Mutating a minibinder against mouse C9orf72

The binder covers a mostly helical surface on the cDENN domain of the mouse guanine nucleotide exchange factor C9orf72 homolog, where leucines and a phenylalanine form a hydrophobic patch with charged residues at its edges. It is 63 residues long and meets this surface with its first and third helices. All structures and binding effects here are computed, not measured.

Target sequence: DIADTVLNDDDIGDSCHEGFLLNAISSHLQTCGCSVVVGSSAEKVNKIVRTLCLFLTPAERKCSRLCEAESSFKYESGLFVQGLLKDATGSFVLPFRQVMYAPYPTTHIDVDVNTVKQMPPCHEHIYNQRRYMRSELTAFWRAT

Starting binder, the first working design: MSREERRELRKVLVWILRVMFRKLGKSEEELQEYIEAINKIIDTEDDPKATISKVIALYDQIQ

The predicted pose of the binder on its target:
Amino acid sequence: DIADTVLNDDDIGDSCHEGFLLNAISSHLQTCGCSVVVGSSAEKVNKIVRTLCLFLTPAERKCSRLCEAESSFKYESGLFVQGLLKDATGSFVLPFRQVMYAPYPTTHIDVDVNTVKQMPPCHEHIYNQRRYMRSELTAFWRAT
Amino acid sequence: MSREERRELRKVLVWILRVMFRKLGKSEEELQEYIEAINKIIDTEDDPKATISKVIALYDQIQ
Repeated sequence: DIADTVLNDDDIGDSCHEGFLLNAISSHLQTCGCSVVVGSSAEKVNKIVRTLCLFLTPAERKCSRLCEAESSFKYESGLFVQGLLKDATGSFVLPFRQVMYAPYPTTHIDVDVNTVKQMPPCHEHIYNQRRYMRSELTAFWRAT
Repeated sequence: MSREERRELRKVLVWILRVMFRKLGKSEEELQEYIEAINKIIDTEDDPKATISKVIALYDQIQ
């Protein structure tokens, strides 16, 4: 169900989050829909997961996973978008080895501190087939 | 795409457009023309990937 996405008036109107949301969506597209969203609040994580899933096909959405407050889901390779909760200490350890074996670099989004990173970083020669998508968004992001 | 999916995707794509226009200092009249173009794409495409590809091409025209 997509009814509870991140982009309502309160989420959009807060200018301090504008760059975070733009970076998250842009990186998500650059990594072909392979994104990990982490945070302390399942509600906040899942709003971003649902927003990113708007850019996926139905089949890709079936290979995506919301986080659940009662679950200790761990990173799973082979998913498109997945939501994960930080542990009780507020920590999340990136399973670097599993990410390195993914077919594409993966976007990592931390909704608690509004950070967006790619692991491993996208490199132009790695993404020849994604080149035209990146060039369109890169021109926009450079202007910001 | 379902009716709800189109609605939510429109919110995101129009929001990105508004951010671009604000940063580029473009006119409200031109903004409305692009919004209408985005709405037409969303209303006529069934595939989210095709929709997004066409809208990204539209963003590229803005400069």

Design 1. Introducing R7F/K23H/S53Y leaves predicted affinity about unchanged. On helix 1, H23 adds a hydrogen bond to target E18, while position 7 stays out of contact. On helix 3, Y53 trades a hydrogen bond to target Y132 for packing against M133. The starting binder is retained.

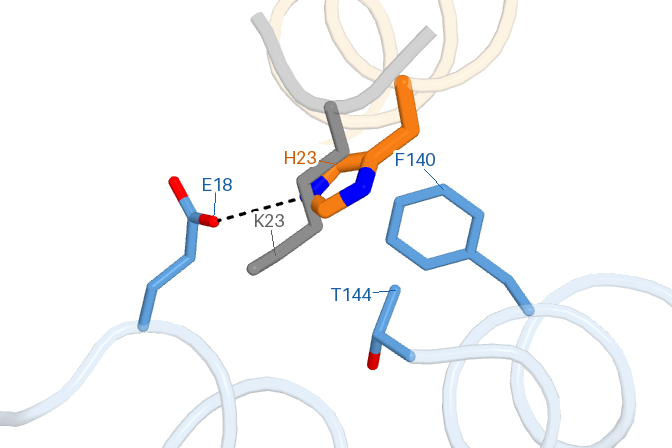
K23H beside target E18, F140 and T144, with the old side chain gray, the new one orange and target residues blue. Each close-up shows one of several predicted models, with close polar atoms joined by dashes; the text follows the consensus of the predictions, so the two can differ.

Design 2. Carrying E8V/K49S, the binder forms a far weaker predicted interaction than the working design. No reliable pose emerges. Valine cannot make E8's hydrogen bond to target T5, nor serine K49's salt bridge to target E60, and either loss may matter.

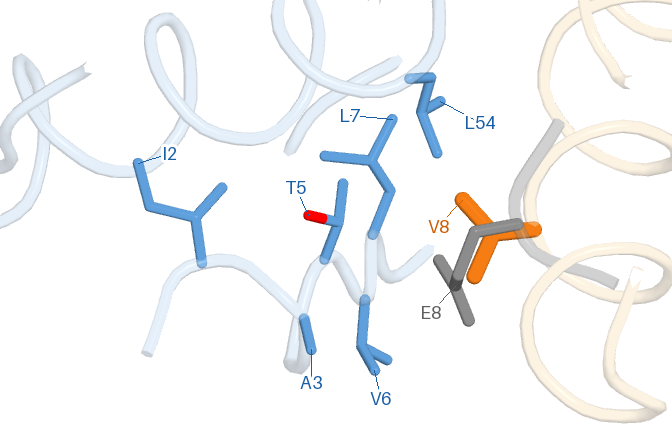
E8V among target I2, T5, L7 and L54.

Design 3. After E8T/K49Y/I56N, computed affinity is far lower. The same two polar contacts are disturbed, along with I56, which lay against target E136. The binder cannot be placed with confidence, so the cause stays open.

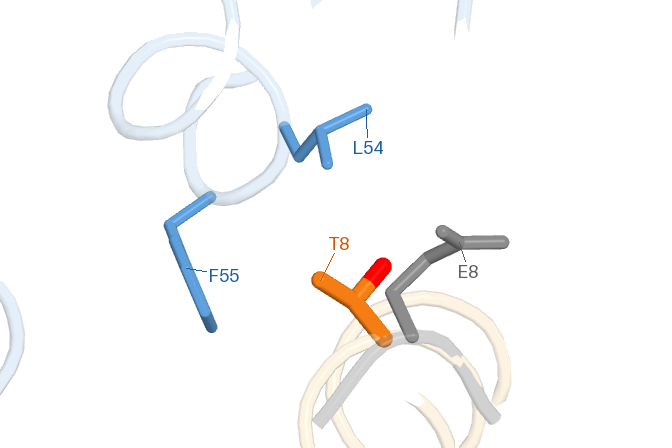
E8T near target L54 and F55, with the old binder overlaid on the new pose.

Design 4. Think of I16M/I52N as an upgrade to predicted binding. The longer M16 keeps its contact with target L22 and also reaches I25. On helix 3, N52 still touches target F55, adds L29 and hydrogen-bonds to the F55 backbone, which an isoleucine side chain cannot do. Either mutation could supply the gain, and both enter the working design.

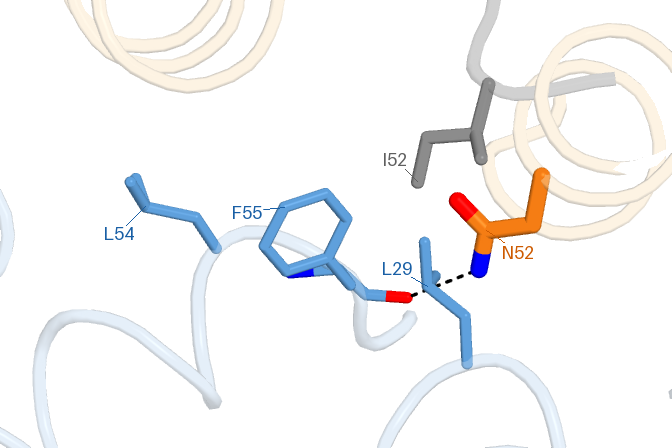
I52N beside target L29, L54 and F55.

Design 5. Given P48I/A50V/S53P, the binder is expected to bind far worse. Where P48 rested on target L56 and T57, I48 only grazes target L54. The binder shifts, bringing V50 against target L29 and F55, and loses both the K49 salt bridge and N52's hydrogen bond. P53 makes no steady contact.

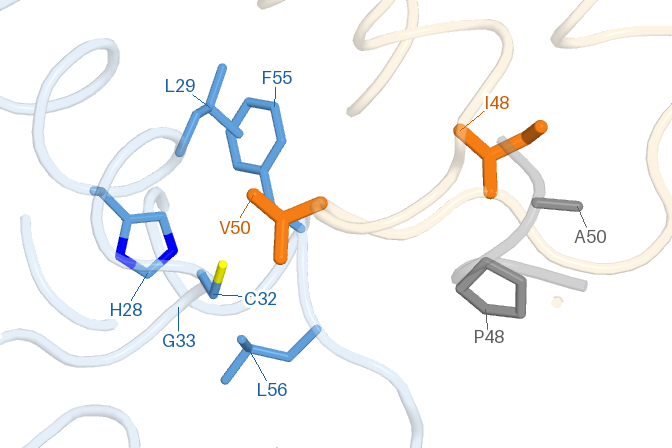
A50V and P48I near target L29, F55 and L56, with the old binder overlaid on the new pose.

Design 6. Under K11Y/K49W, the modelled interface becomes far weaker. Y11 gains target I2 and L7, and W49 spreads over target L29, C32 and R134. However, the salt bridge to target E60 gives way to a hydrogen bond, and binder W15 and V19 leave target L22. The added aromatic packing apparently cannot compensate.

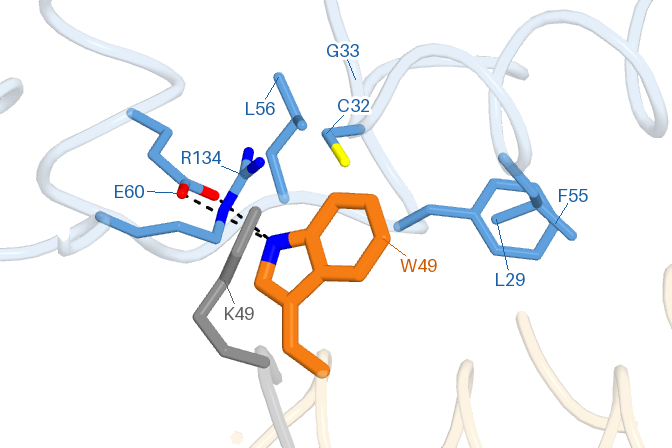
K49W among target L29, C32, E60 and R134.

Design 7. Introducing V12I/K23Q/K49R leaves predicted affinity much the same. The extra carbon of binder I12 reaches target L7, position 23 remains marginal, and arginine preserves lysine's charge pairing with target E60. The working design stands.

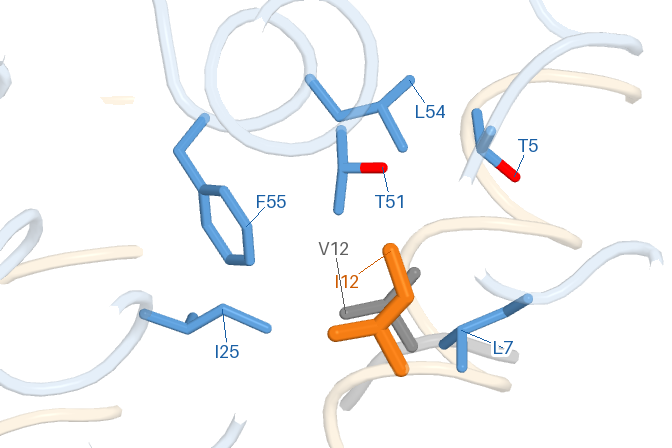
Binder V12I among target L7, I25 and F55.

Design 8. With E8M/P48R, the computed interaction roughly matches that of the working design. M8 adds packing against target I2 and L7. R48 hydrogen-bonds to the backbone of target L54 and L56 but approaches the positive target R61, and repulsion may offset the gains. Neither mutation is kept.

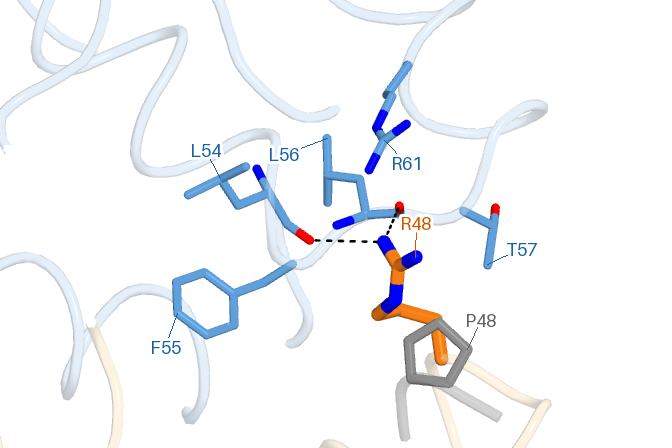
P48R beside target L54, L56 and R61.

Design 9. After E8Y/V12W/V19N, predicted affinity is far lower. There is no dependable pose to inspect. Two large rings may crowd the area around target L54 and F55, while polar asparagine may poorly replace the valine that lay against target E18 and L22.

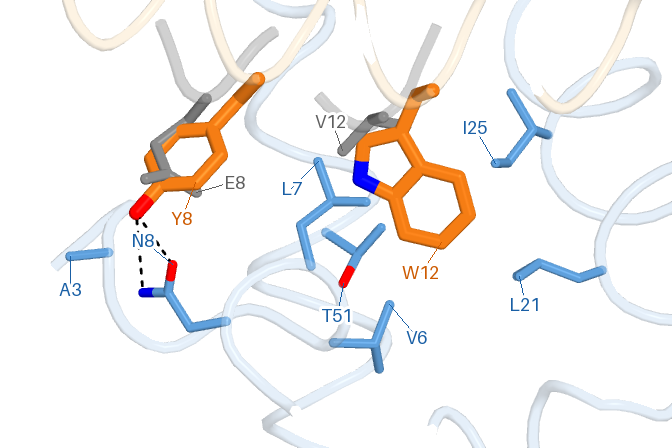
V12W and E8Y near target V6, L7, L21 and I25.

Design 10. Think of E33G/K49R/S53P as a large downgrade to modelled binding. The binder moves, and position 49 leaves target E60 to sit near the like charge of target R61. Neither G33, on helix 2, nor P53 holds a target contact. Since R49 kept the salt bridge in design 7, these helix-weakening residues may act through the binder's shape.

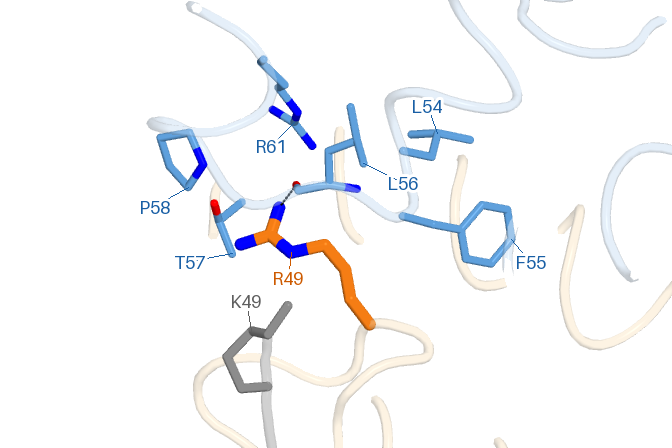
K49R near target L56 and R61, with the old binder overlaid on the new pose.

Design 11. Given L9V/K23Q/K49R, the binder is predicted to bind better. L9 touched target F55, whereas the shorter, branched V9 meets target L54 as well. R49 pairs with target E60, Q23 stays peripheral, and binder V12 gains target I25. Design 7 shared K23Q/K49R, which points toward L9V, although V12I clouds that comparison. All three mutations join the working design.

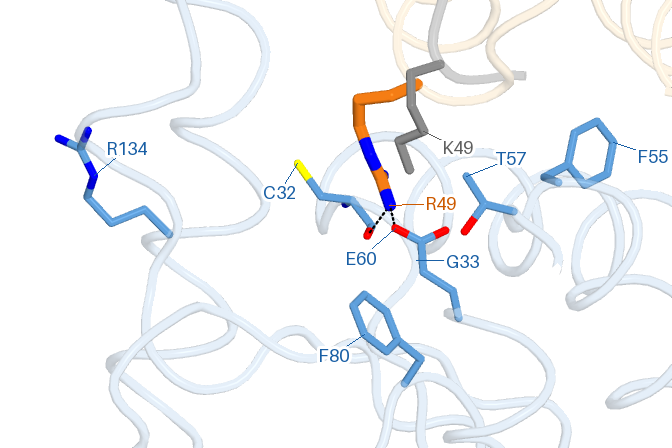
K49R among target T57, E60 and F80.

Design 12. Under V9T/W15L, the computed interface becomes far weaker. W15 spanned target L7, E18, L21 and L22; leucine, in a shifted pose, retains only target L21. The more polar T9 scarcely reaches target L54 and F55. Lost hydrophobic coverage at both positions is a plausible cause.

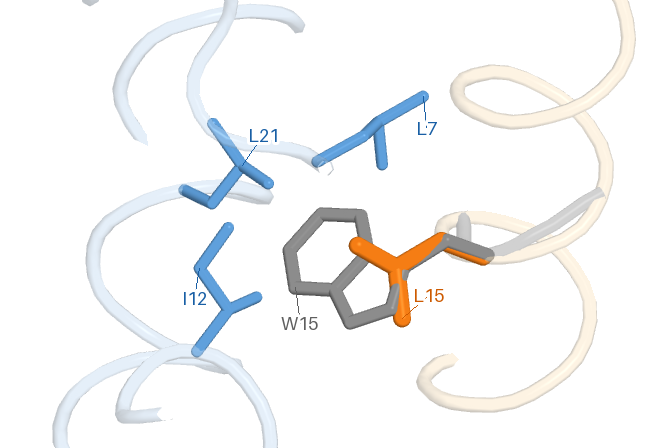
W15L near target L7, I12 and L21, with the old binder overlaid on the new pose.

Design 13. Introducing V12F/L13M leaves expected affinity about unchanged. F12 extends valine's contacts to target T51 and L54, and M13 stays on target F55. Binder W15 meanwhile loses target L7, so the ring may merely redistribute packing. The pair is not adopted.

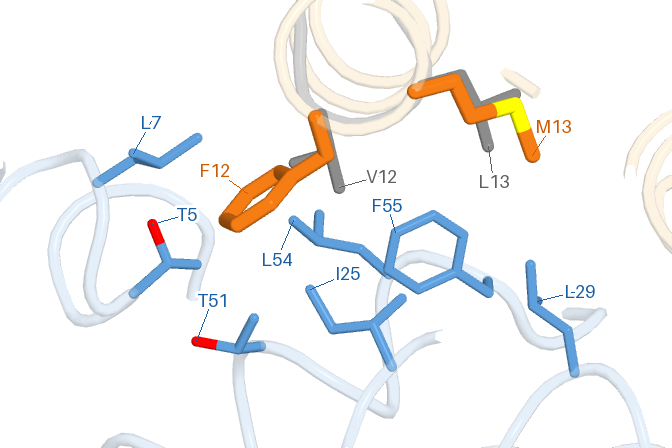
V12F and L13M among target L7, T51, L54 and F55.

Design 14. Carrying E5W/W15F/M20V, the binder forms a far weaker predicted interaction than the working design. W5 exchanges a salt bridge with target R61 for a hydrogen bond to the target L54 backbone. The pose changes, with V20 adding target F140 and F15 losing target L7 and L22. The missing charge and the smaller ring are both suspects.

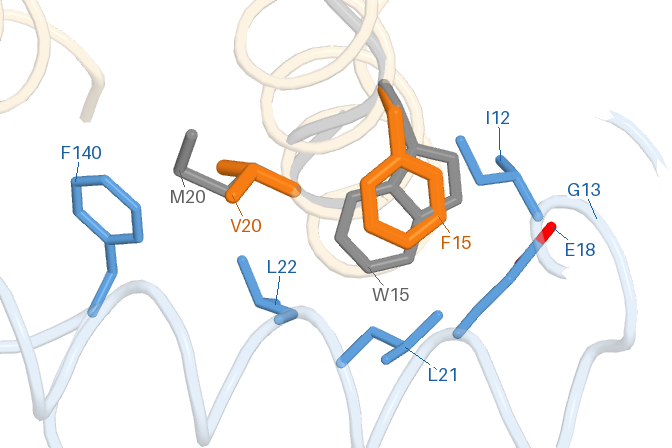
W15F and M20V near target E18, L21, L22 and F140, with the old binder overlaid on the new pose.

Design 15. After W15F/V19H/P48S, modelled affinity is far lower. As the binder shifts, F15 abandons tryptophan's site for target I12 and C16. H19 loses target E18, and the small S48 only brushes the loop that proline covered. Every replacement of W15 so far accompanies a displaced binder, though none is tested alone.

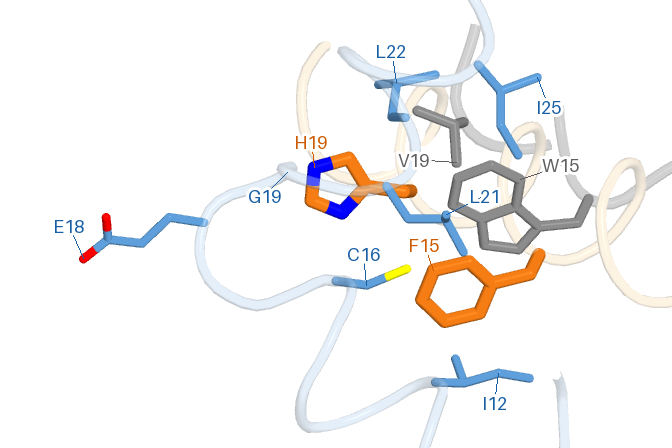
W15F and V19H among target I12, C16, G19 and L22.

Design 16. Think of V12I/S53P as a slight upgrade to predicted binding. Binder I12 keeps target L7 and F55 but loses I25, and position 53 still has no steady contact. Nearby, E5 gains target L54 and P48 gains target F55. These small changes do not clearly explain the result, but P53 is evidently tolerable in this setting, despite designs 5 and 10. Both mutations carry forward.

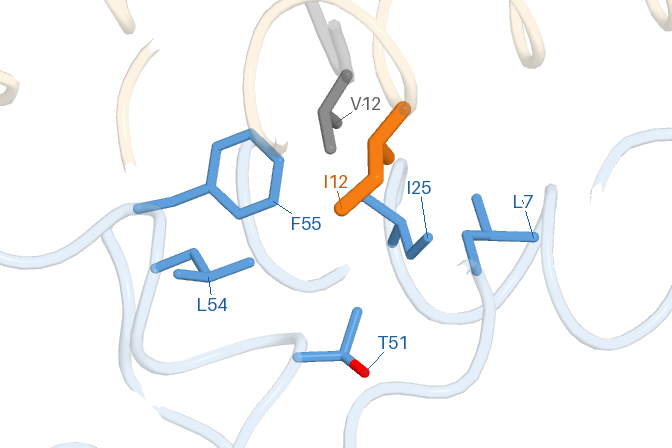
Binder V12I beside target L7, I25 and F55.

Design 17. Given L13F/I38L/K54M, the binder is expected to bind worse. F13 keeps target F55 and adds L29, position 38 stays off the interface, and M54 drops lysine's contact with target W141. The binder repositions and W15 loses target L7 and E18, which may outweigh the new packing.

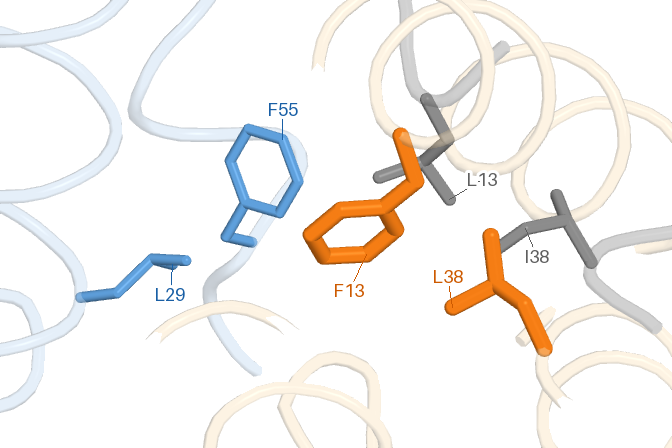
L13F and I38L, shown with target L29 and F55.

Design 18. Under V19I/R49Y/N52F, the modelled interface becomes far weaker. I19 keeps valine's partners. Y49 reaches target R134, S135 and T138 but offers target E60 a hydrogen bond without an opposing charge. F52 cannot form asparagine's bond to the target F55 backbone. As in design 6, aromatic bulk seems a poor substitute for well-placed polar groups.

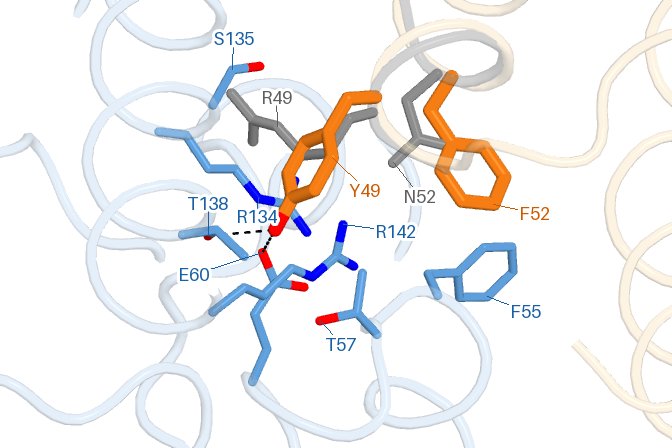
R49Y and N52F near target F55, E60 and T138, with the old binder overlaid on the new pose.

Design 19. Introducing L13F/P48I/I62V slightly increases predicted affinity. F13 stays on target F55, I48 takes over proline's contacts with target F55, L56 and T57, and V62 makes none. Binder W15 leaves target L7 but gains a hydrogen bond to the backbone of target I12, a possible source of the benefit. The earlier losses involving L13F and P48I therefore seem to depend on context. All three mutations are kept.

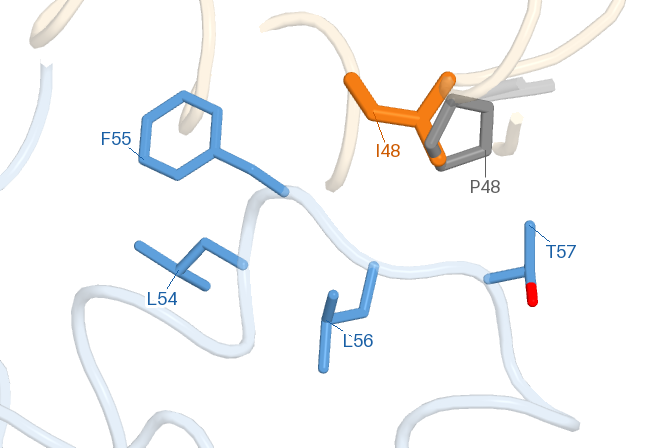
P48I beside target F55, L56 and T57.

Design 19 is the best overall, with a confidently modelled interface and far better predicted binding than the start. It carries L9V/V12I/L13F/I16M/K23Q/P48I/K49R/I52N/S53P/I62V.

Final binder: MSREERREVRKIFVWMLRVMFRQLGKSEEELQEYIEAINKIIDTEDDIRATNPKVIALYDQVQ

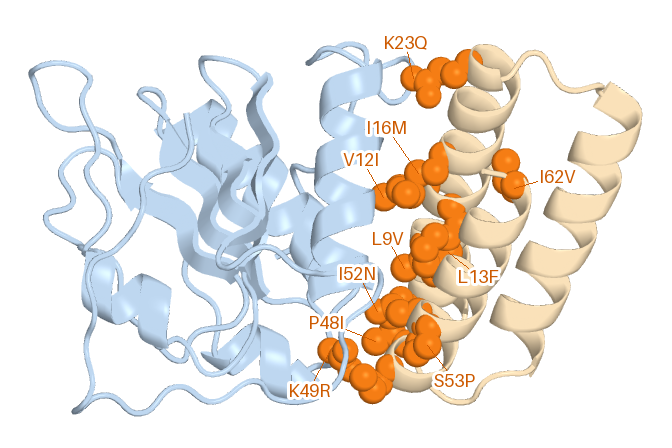
The final complex, with the target pale blue, the binder pale orange and side chains that differ from the start as orange spheres.

The predictions favor a continuous hydrophobic face on binder helix 1. Nonpolar residues at 9, 12 and 13 surround target F55, while tryptophan at 15, methionine at 16 and valine at 19 cover the target helix around L22. On helix 3, they favor proline or isoleucine at 48 against the target L56 and T57 loop, and asparagine at 52 to bond with the target F55 backbone. Opposite charges line the edges: lysine or arginine at binder 49 faces target E60, binder E5 faces target R61, and binder R22 faces target E18.

Because the mutations come in groups, the cautions are inferences. The predictions disfavor shrinking binder W15, removing the positive charge at 49, placing polar residues at 9 or 19, and adding bulk that wins new contacts while pulling the binder away from these anchors.